Q: Which surface of the target does this nanobody cover?

A: It covers a patch of helix ends, adjoining loops and a strand on a helix-turn-helix transcriptional regulator from Alphaproteobacteria. The structures and binding outcomes here are all computed estimates, and none has been measured.

Q: The target sequence is: MLTPALSRAARALLDWSQEQLAEASHLGLSTVRDFERGRRVPSHNNLAGIERALRDAGIDFTPENGGGAGVRFRVRADGAQGEH

The starting nanobody is: QVQLQESGGGLVQAGGSLRLSCTTSGFVSSLKAVSWFRQAPGEEREFVGAILLRSGSTYYADSVKGRFTISRDNAKNTFYLQMNSLKTEDTAVYYCAAAGIVTGLFDLPEAWDYWGQGTQVTVSS

In silico complex, binder last:
Amino acid sequence: MLTPALSRAARALLDWSQEQLAEASHLGLSTVRDFERGRRVPSHNNLAGIERALRDAGIDFTPENGGGAGVRFRVRADGAQGEH
Amino acid sequence: QVQLQESGGGLVQAGGSLRLSCTTSGFVSSLKAVSWFRQAPGEEREFVGAILLRSGSTYYADSVKGRFTISRDNAKNTFYLQMNSLKTEDTAVYYCAAAGIVTGLFDLPEAWDYWGQGTQVTVSS
Repeated sequence: MLTPALSRAARALLDWSQEQLAEASHLGLSTVRDFERGRRVPSHNNLAGIERALRDAGIDFTPENGGGAGVRFRVRADGAQGEH
Repeated sequence: QVQLQESGGGLVQAGGSLRLSCTTSGFVSSLKAVSWFRQAPGEEREFVGAILLRSGSTYYADSVKGRFTISRDNAKNTFYLQMNSLKTEDTAVYYCAAAGIVTGLFDLPEAWDYWGQGTQVTVSS
């Protein structure tokens, strides 16, 4: 399940603003903003739309125990992480 | 509407170094990422590395990691590829490319909106 923290982390990997995520998800900015601040749970369809936009942009979400769930670039596992 | 021009290619001996430049012009404020690709004869274009313009984060293909470095001169809208410890396998036409949106699909040429004409790098043994 996509969480506010995972959404913020994925946007950081992509250098995306909340506006860019909203555009990619076909949602209003306030929907993405309120979701990522934990102020409102989006509908199932809206949450799925945000997750699909991030996956289509090349983000992979990994389940995790103990250390929390994670995000990474899907196709660049061998060189995806940069030095900045 | 954005133009890219590579320069700095040439002939270099294996083990040597070369620095390529990519100068951007036009609506450069729309750019969010710049990358380098290369293409050897008879092969498809291969991702070399990218820099994300908002964060400055860089990413490299495994074949060049540790040897190549991407940097930026913000004042000149110029991007560099510093190539060290060159191998004959690095011989290719090198292209810079740019995109108006960042994706994690770095290796797909279709993810990049603008392309330069390429500059030849030849590494002799």

Numbering each chain sequentially, rather than by an antibody scheme, what touches what?

A: In the binder's CDR2 loop, Leu52, Arg54 and Ser55 gather around target Asp15, while Tyr59 meets target Phe73. In CDR3, Ile101 through Phe106 contact target Leu14, Trp16, Ala57, Gly58 and Phe73, and Asp107 forms a salt bridge with target Arg76.

Q: What happens with Y59F and G104R?

A: Binder Tyr59 rests against target Phe73, and binder Gly104 makes a backbone-to-backbone hydrogen bond with target Ala57. The variant is predicted to bind far more weakly. It has no reliable modelled placement, so its contacts are unknown. Arginine may crowd the close backbone approach that glycine allows, though neither edit is isolated.

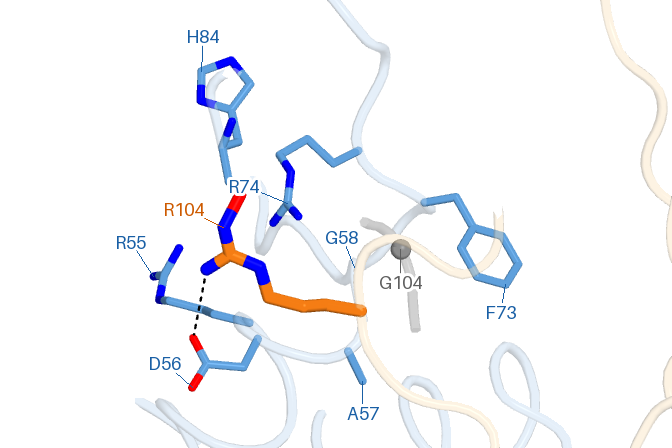
G104R near target Ala57, Gly58 and Phe73, with the old side chain gray, the new one orange and target residues blue. Only one of the repeated predictions is pictured each time, with dashes for its possible hydrogen bonds; the text goes by what most predictions agree on, which may be fewer bonds.

Q: What about R54S with I101R?

A: Binder Arg54 hydrogen-bonds to target Asp15, and binder Ile101 lies against target Trp16. This pair is predicted to bind worse. Its pose is uncertain, but it removes a positive charge near an acid and replaces a hydrophobic contact with a charged group, and either could cost.

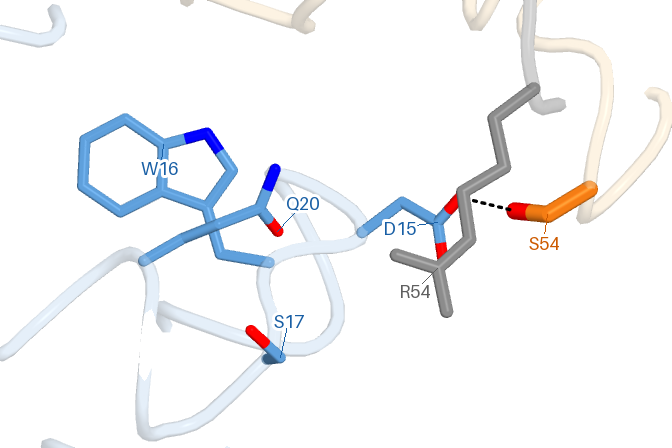
R54S beside target Asp15, Trp16 and Ser17.

Q: And S57H with G104I?

A: Binder Ser57 has no lasting contact, while Gly104 bonds to target Ala57. Predicted binding is much weaker, with no dependable pose. Branched isoleucine may restrict a backbone that needs glycine's flexibility.

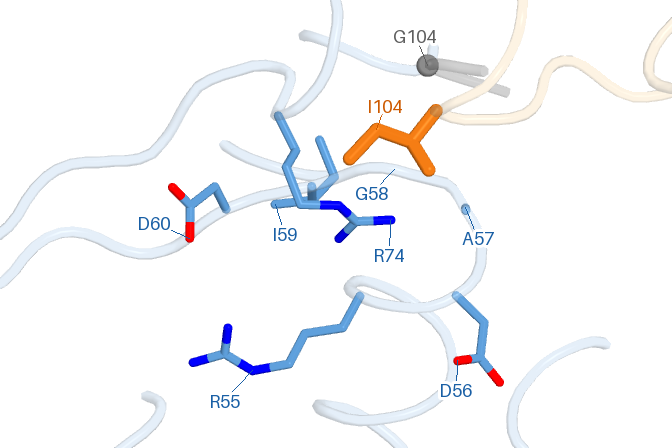
G104I overlaid on the earlier pose, near target Ala57, Gly58 and Ile59.

Q: How does A111R fare?

A: Binder Ala111, in CDR3, makes no consistent contact. The edit is predicted to be harmless, leaving binding about the same. Arginine finds no partner either, which probably explains the result, and it is not kept.

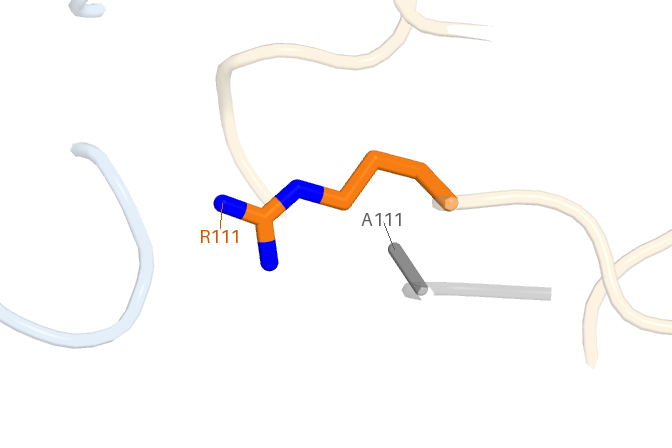
A111R, with no target residue close enough to draw.

Q: What do S55H and S57Y do?

A: Binder Ser55 hydrogen-bonds to target Asp15 through both backbone and side chain, while Ser57 is unengaged. Together the edits are predicted to be harmful. The new contacts are unclear, but histidine may fit poorly where a small hydroxyl meets the carboxylate.

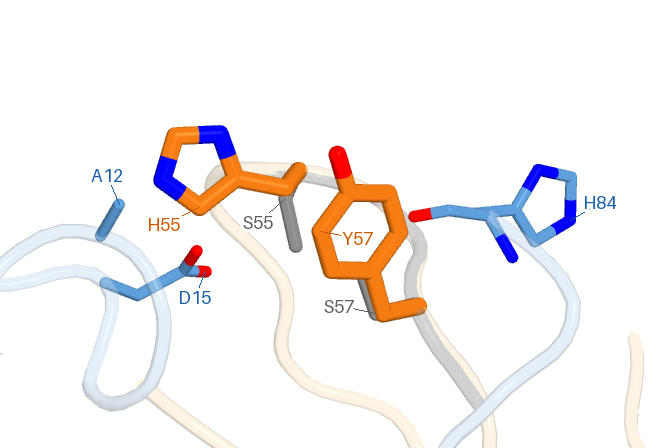
S55H and S57Y overlaid on the earlier pose, near target Ala12 and Asp15.

Q: And S57D with Y59M?

A: Of these binder positions, only Tyr59 has a regular partner, target Phe73. The variant is predicted to bind more weakly and cannot be placed reliably. Either the added negative charge or the lost aromatic ring could be responsible.

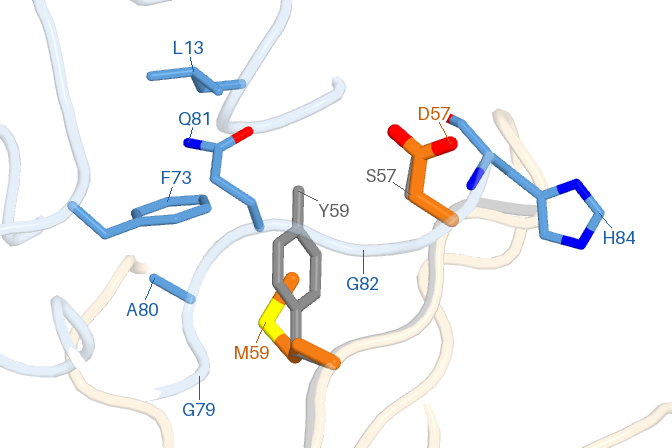
Y59M and S57D overlaid on the earlier pose, near target Leu13 and Phe73.

Q: What about S57W with G104E?

A: Binder Ser57 is free, and Gly104 holds the backbone of target Ala57. This trial is predicted to bind far worse. No trustworthy pose emerges, but losing glycine is again a plausible cause, with bulky tryptophan possibly adding to it.

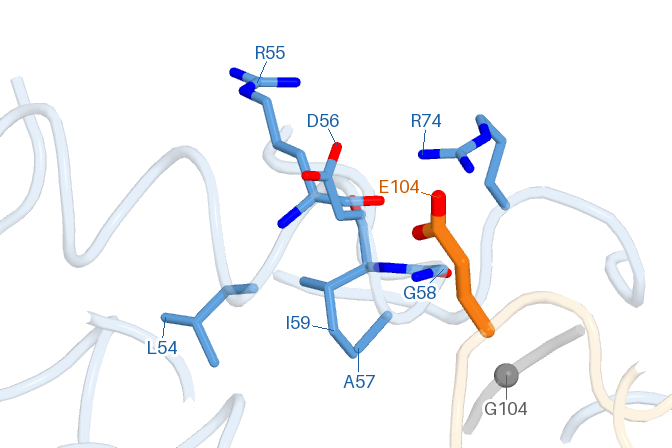
G104E overlaid on the earlier pose, near target Asp56, Ala57 and Gly58.

Q: How about T58S with G104N?

A: Binder Thr58, in CDR2, has no stable contact, unlike Gly104 with its bond to target Ala57. The pair is predicted to be very harmful, and the pose is unresolved. Since T58S is conservative, suspicion falls mainly on replacing glycine.

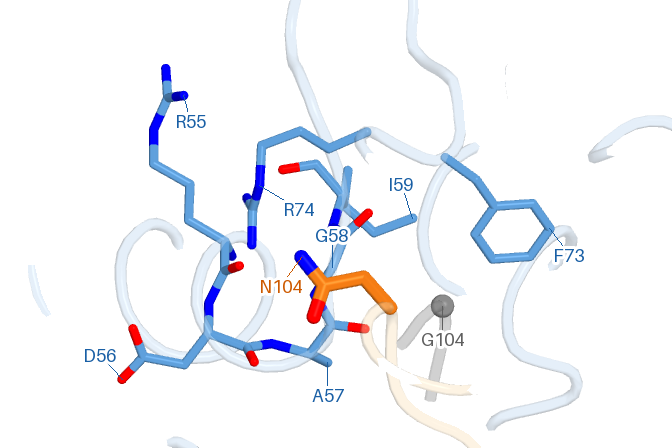
G104N overlaid on the earlier pose, near target Ala57, Gly58 and Phe73.

Q: And T58A with Y59F?

A: Binder Thr58 lacks a regular partner, and Tyr59 leans on target Phe73. Binding is predicted to weaken, with no clear pose. Both edits remove a hydroxyl, but the starting contacts do not explain why that would matter.

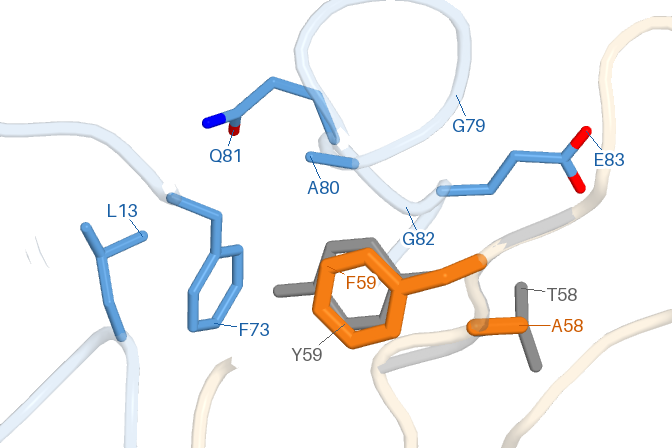
Y59F and T58A overlaid on the earlier pose, near target Phe73 and Gln81.

Q: What comes of G56H with T58N?

A: Neither Gly56 nor Thr58 of the binder consistently touches the target. The variant is predicted to bind worse, and its placement is uncertain. Contacts offer no explanation, although the CDR2 turn might be disturbed.

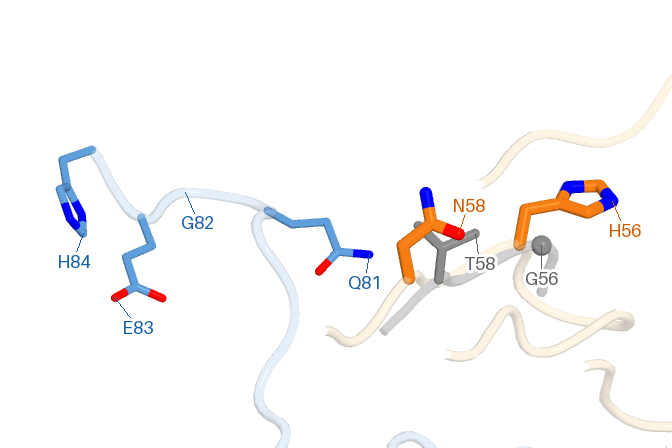
T58N and G56H near target Gln81 through His84.

Q: What about L31I with L105P?

A: Binder Leu31, in CDR1, has no lasting contact, while Leu105 sits against target Gly58. This pair is predicted to bind much more weakly, with no reliable pose. Proline restricts the backbone and may distort it right beside binder Gly104, though its effect is not isolated.

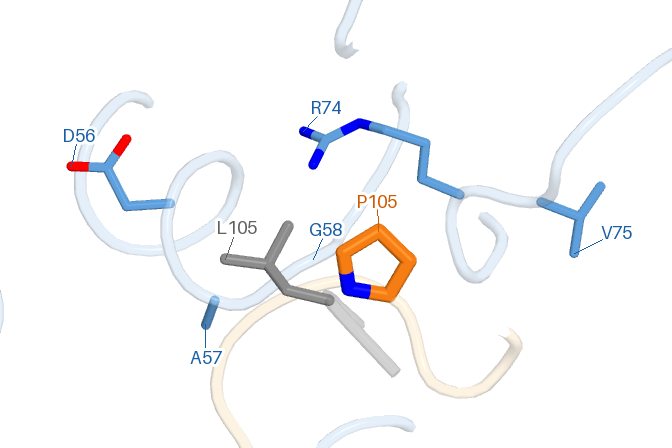
L105P near target Ala57, Gly58 and Arg74.

Q: And S55L with I101L?

A: Binder Ser55 bonds to target Asp15, and binder Ile101 touches target Trp16. The edits are predicted to be harmful. The resulting contacts are unknown, but leucine cannot supply serine's side-chain hydrogen bond, and altered branching at 101 may also matter.

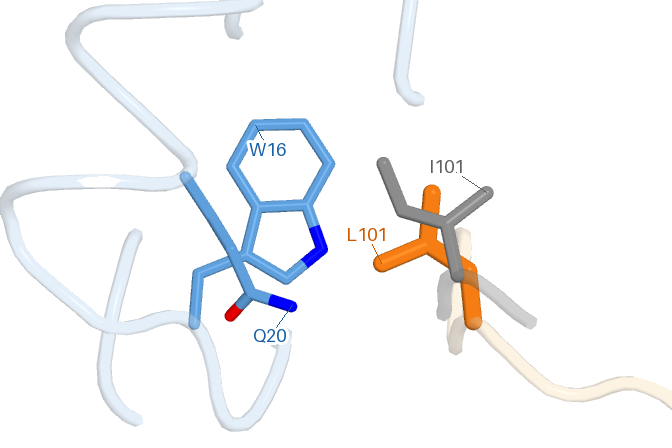
I101L beside target Trp16 and Gln20.

Q: What does G104L do alone?

A: Binder Gly104 pairs its backbone with that of target Ala57. The variant is predicted to bind more weakly, again without a dependable pose. This isolates a cost of replacing glycine, probably through crowding or backbone strain, although the drop is smaller than in the paired trials at this position.

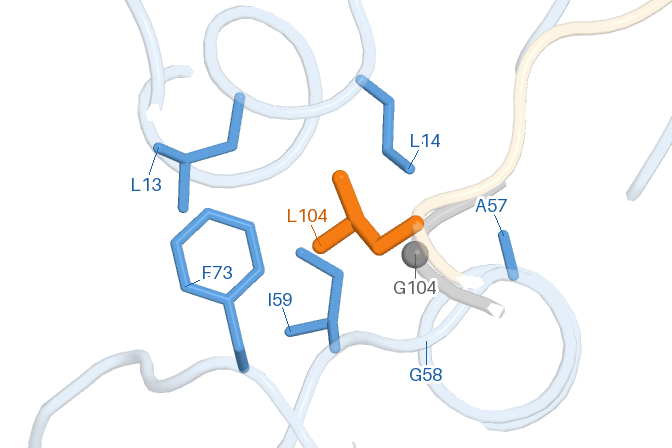
G104L near target Leu14, Ala57 and Phe73.

Q: How about V102F?

A: Binder Val102 touches target Leu14 and hydrogen-bonds through its backbone to target Trp16. The variant is predicted to bind more tightly and becomes the current lead. Phe102 keeps those contacts and also reaches target Phe73, so the larger ring probably fills this hydrophobic patch better.

The pose shifts too. Binder Arg54 loses its bond to the backbone of target Asp15 and comes near the like-charged target Arg11, while binder Leu105 leaves target Gly58.

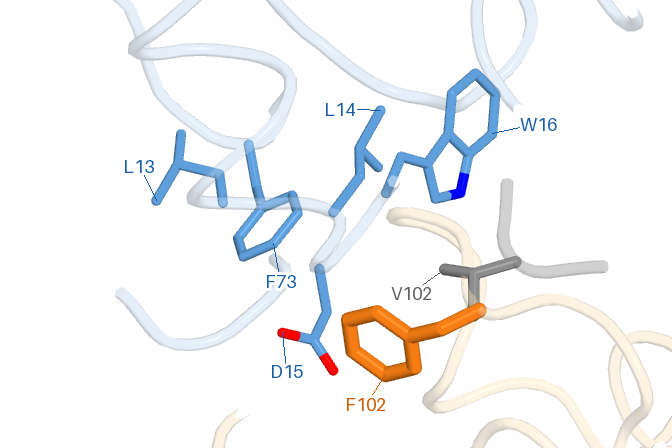
V102F among target Leu14, Trp16 and Phe73.

Q: What does G100L do to the current lead?

A: Binder Gly100, in CDR3, has no regular target partner. The edit is predicted to be harmful and is dropped. Leucine gains no partner either, so contacts do not explain the loss.

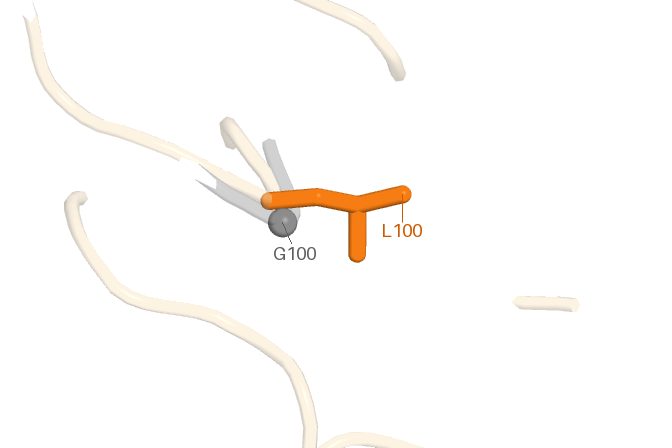
G100L, with no target residue close enough to draw.

Q: And L31I with S57R?

A: Neither Leu31 nor Ser57 of the binder engages the target consistently. The pair is predicted to bind better, and both edits join the current lead. Ile31 remains unengaged, while Arg57 hydrogen-bonds to the backbone of target Ala12. Arginine's long, positive side chain may suit backbone carbonyls near a helix end. That makes it the likelier contributor, though no trial tests it alone.

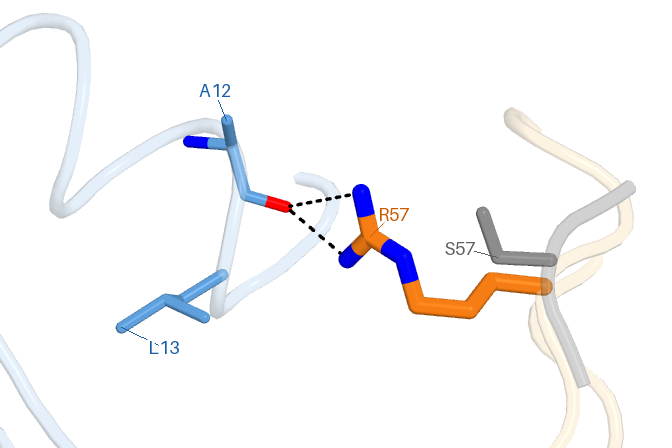
S57R beside target Ala12 and Leu13.

Q: What about Y59L with G100L?

A: Binder Tyr59 still touches target Phe73, and binder Gly100 has no stable contact. The combination is predicted to be helpful, and both edits are kept. Neither leucine holds a target contact, but binder Arg57 now rests against target Leu13 and hydrogen-bonds to its backbone. A smaller residue at 59 may give that arginine room. G100L alone is predicted to hurt the earlier design, but the background has changed, so neither edit can take sole credit.

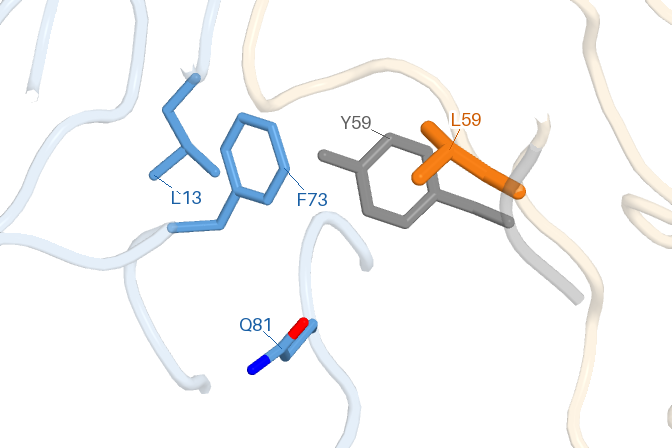
Y59L near target Leu13, Phe73 and Gln81.

Q: Which design comes out best overall?

A: The one carrying L31I, S57R, Y59L, G100L and V102F. It is predicted to bind far better than the start, with moderate confidence in its modelled interface.

Its sequence is: QVQLQESGGGLVQAGGSLRLSCTTSGFVSSIKAVSWFRQAPGEEREFVGAILLRSGRTLYADSVKGRFTISRDNAKNTFYLQMNSLKTEDTAVYYCAAALIFTGLFDLPEAWDYWGQGTQVTVSS

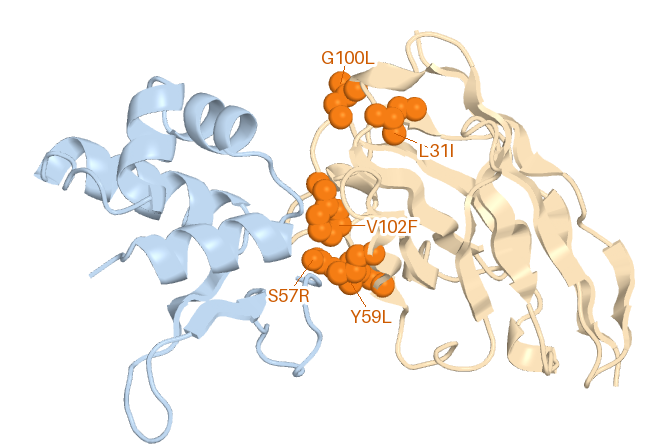
The final complex, with the target pale blue, the binder pale orange and side chains that differ from the start as orange spheres.

Q: So what does this target want from a binder?

A: The predictions favor a largely hydrophobic CDR3 face: binder Ile101 against target Trp16, an aromatic ring at 102 spanning target Leu14 and Phe73, and binder Phe106 against target Phe73 and Gly82. The best model also retains binder Thr103 and Gly104 at target Ala57, and an acid at 107 opposite target Arg76. Positions 103, 106 and 107 are never varied, so their support is structural only.

In CDR2, they favor keeping binder Leu52, Arg54 and the small hydroxyl of Ser55 around target Asp15, with arginine at 57 reaching the backbone of target Ala12 and Leu13, though no trial isolates these. In that setting, an aromatic ring at binder position 59 appears dispensable.

They argue most consistently against replacing binder Gly104. On the weaker evidence of paired edits, they also disfavor proline at binder position 105, arginine at 101 and bulky side chains at 55.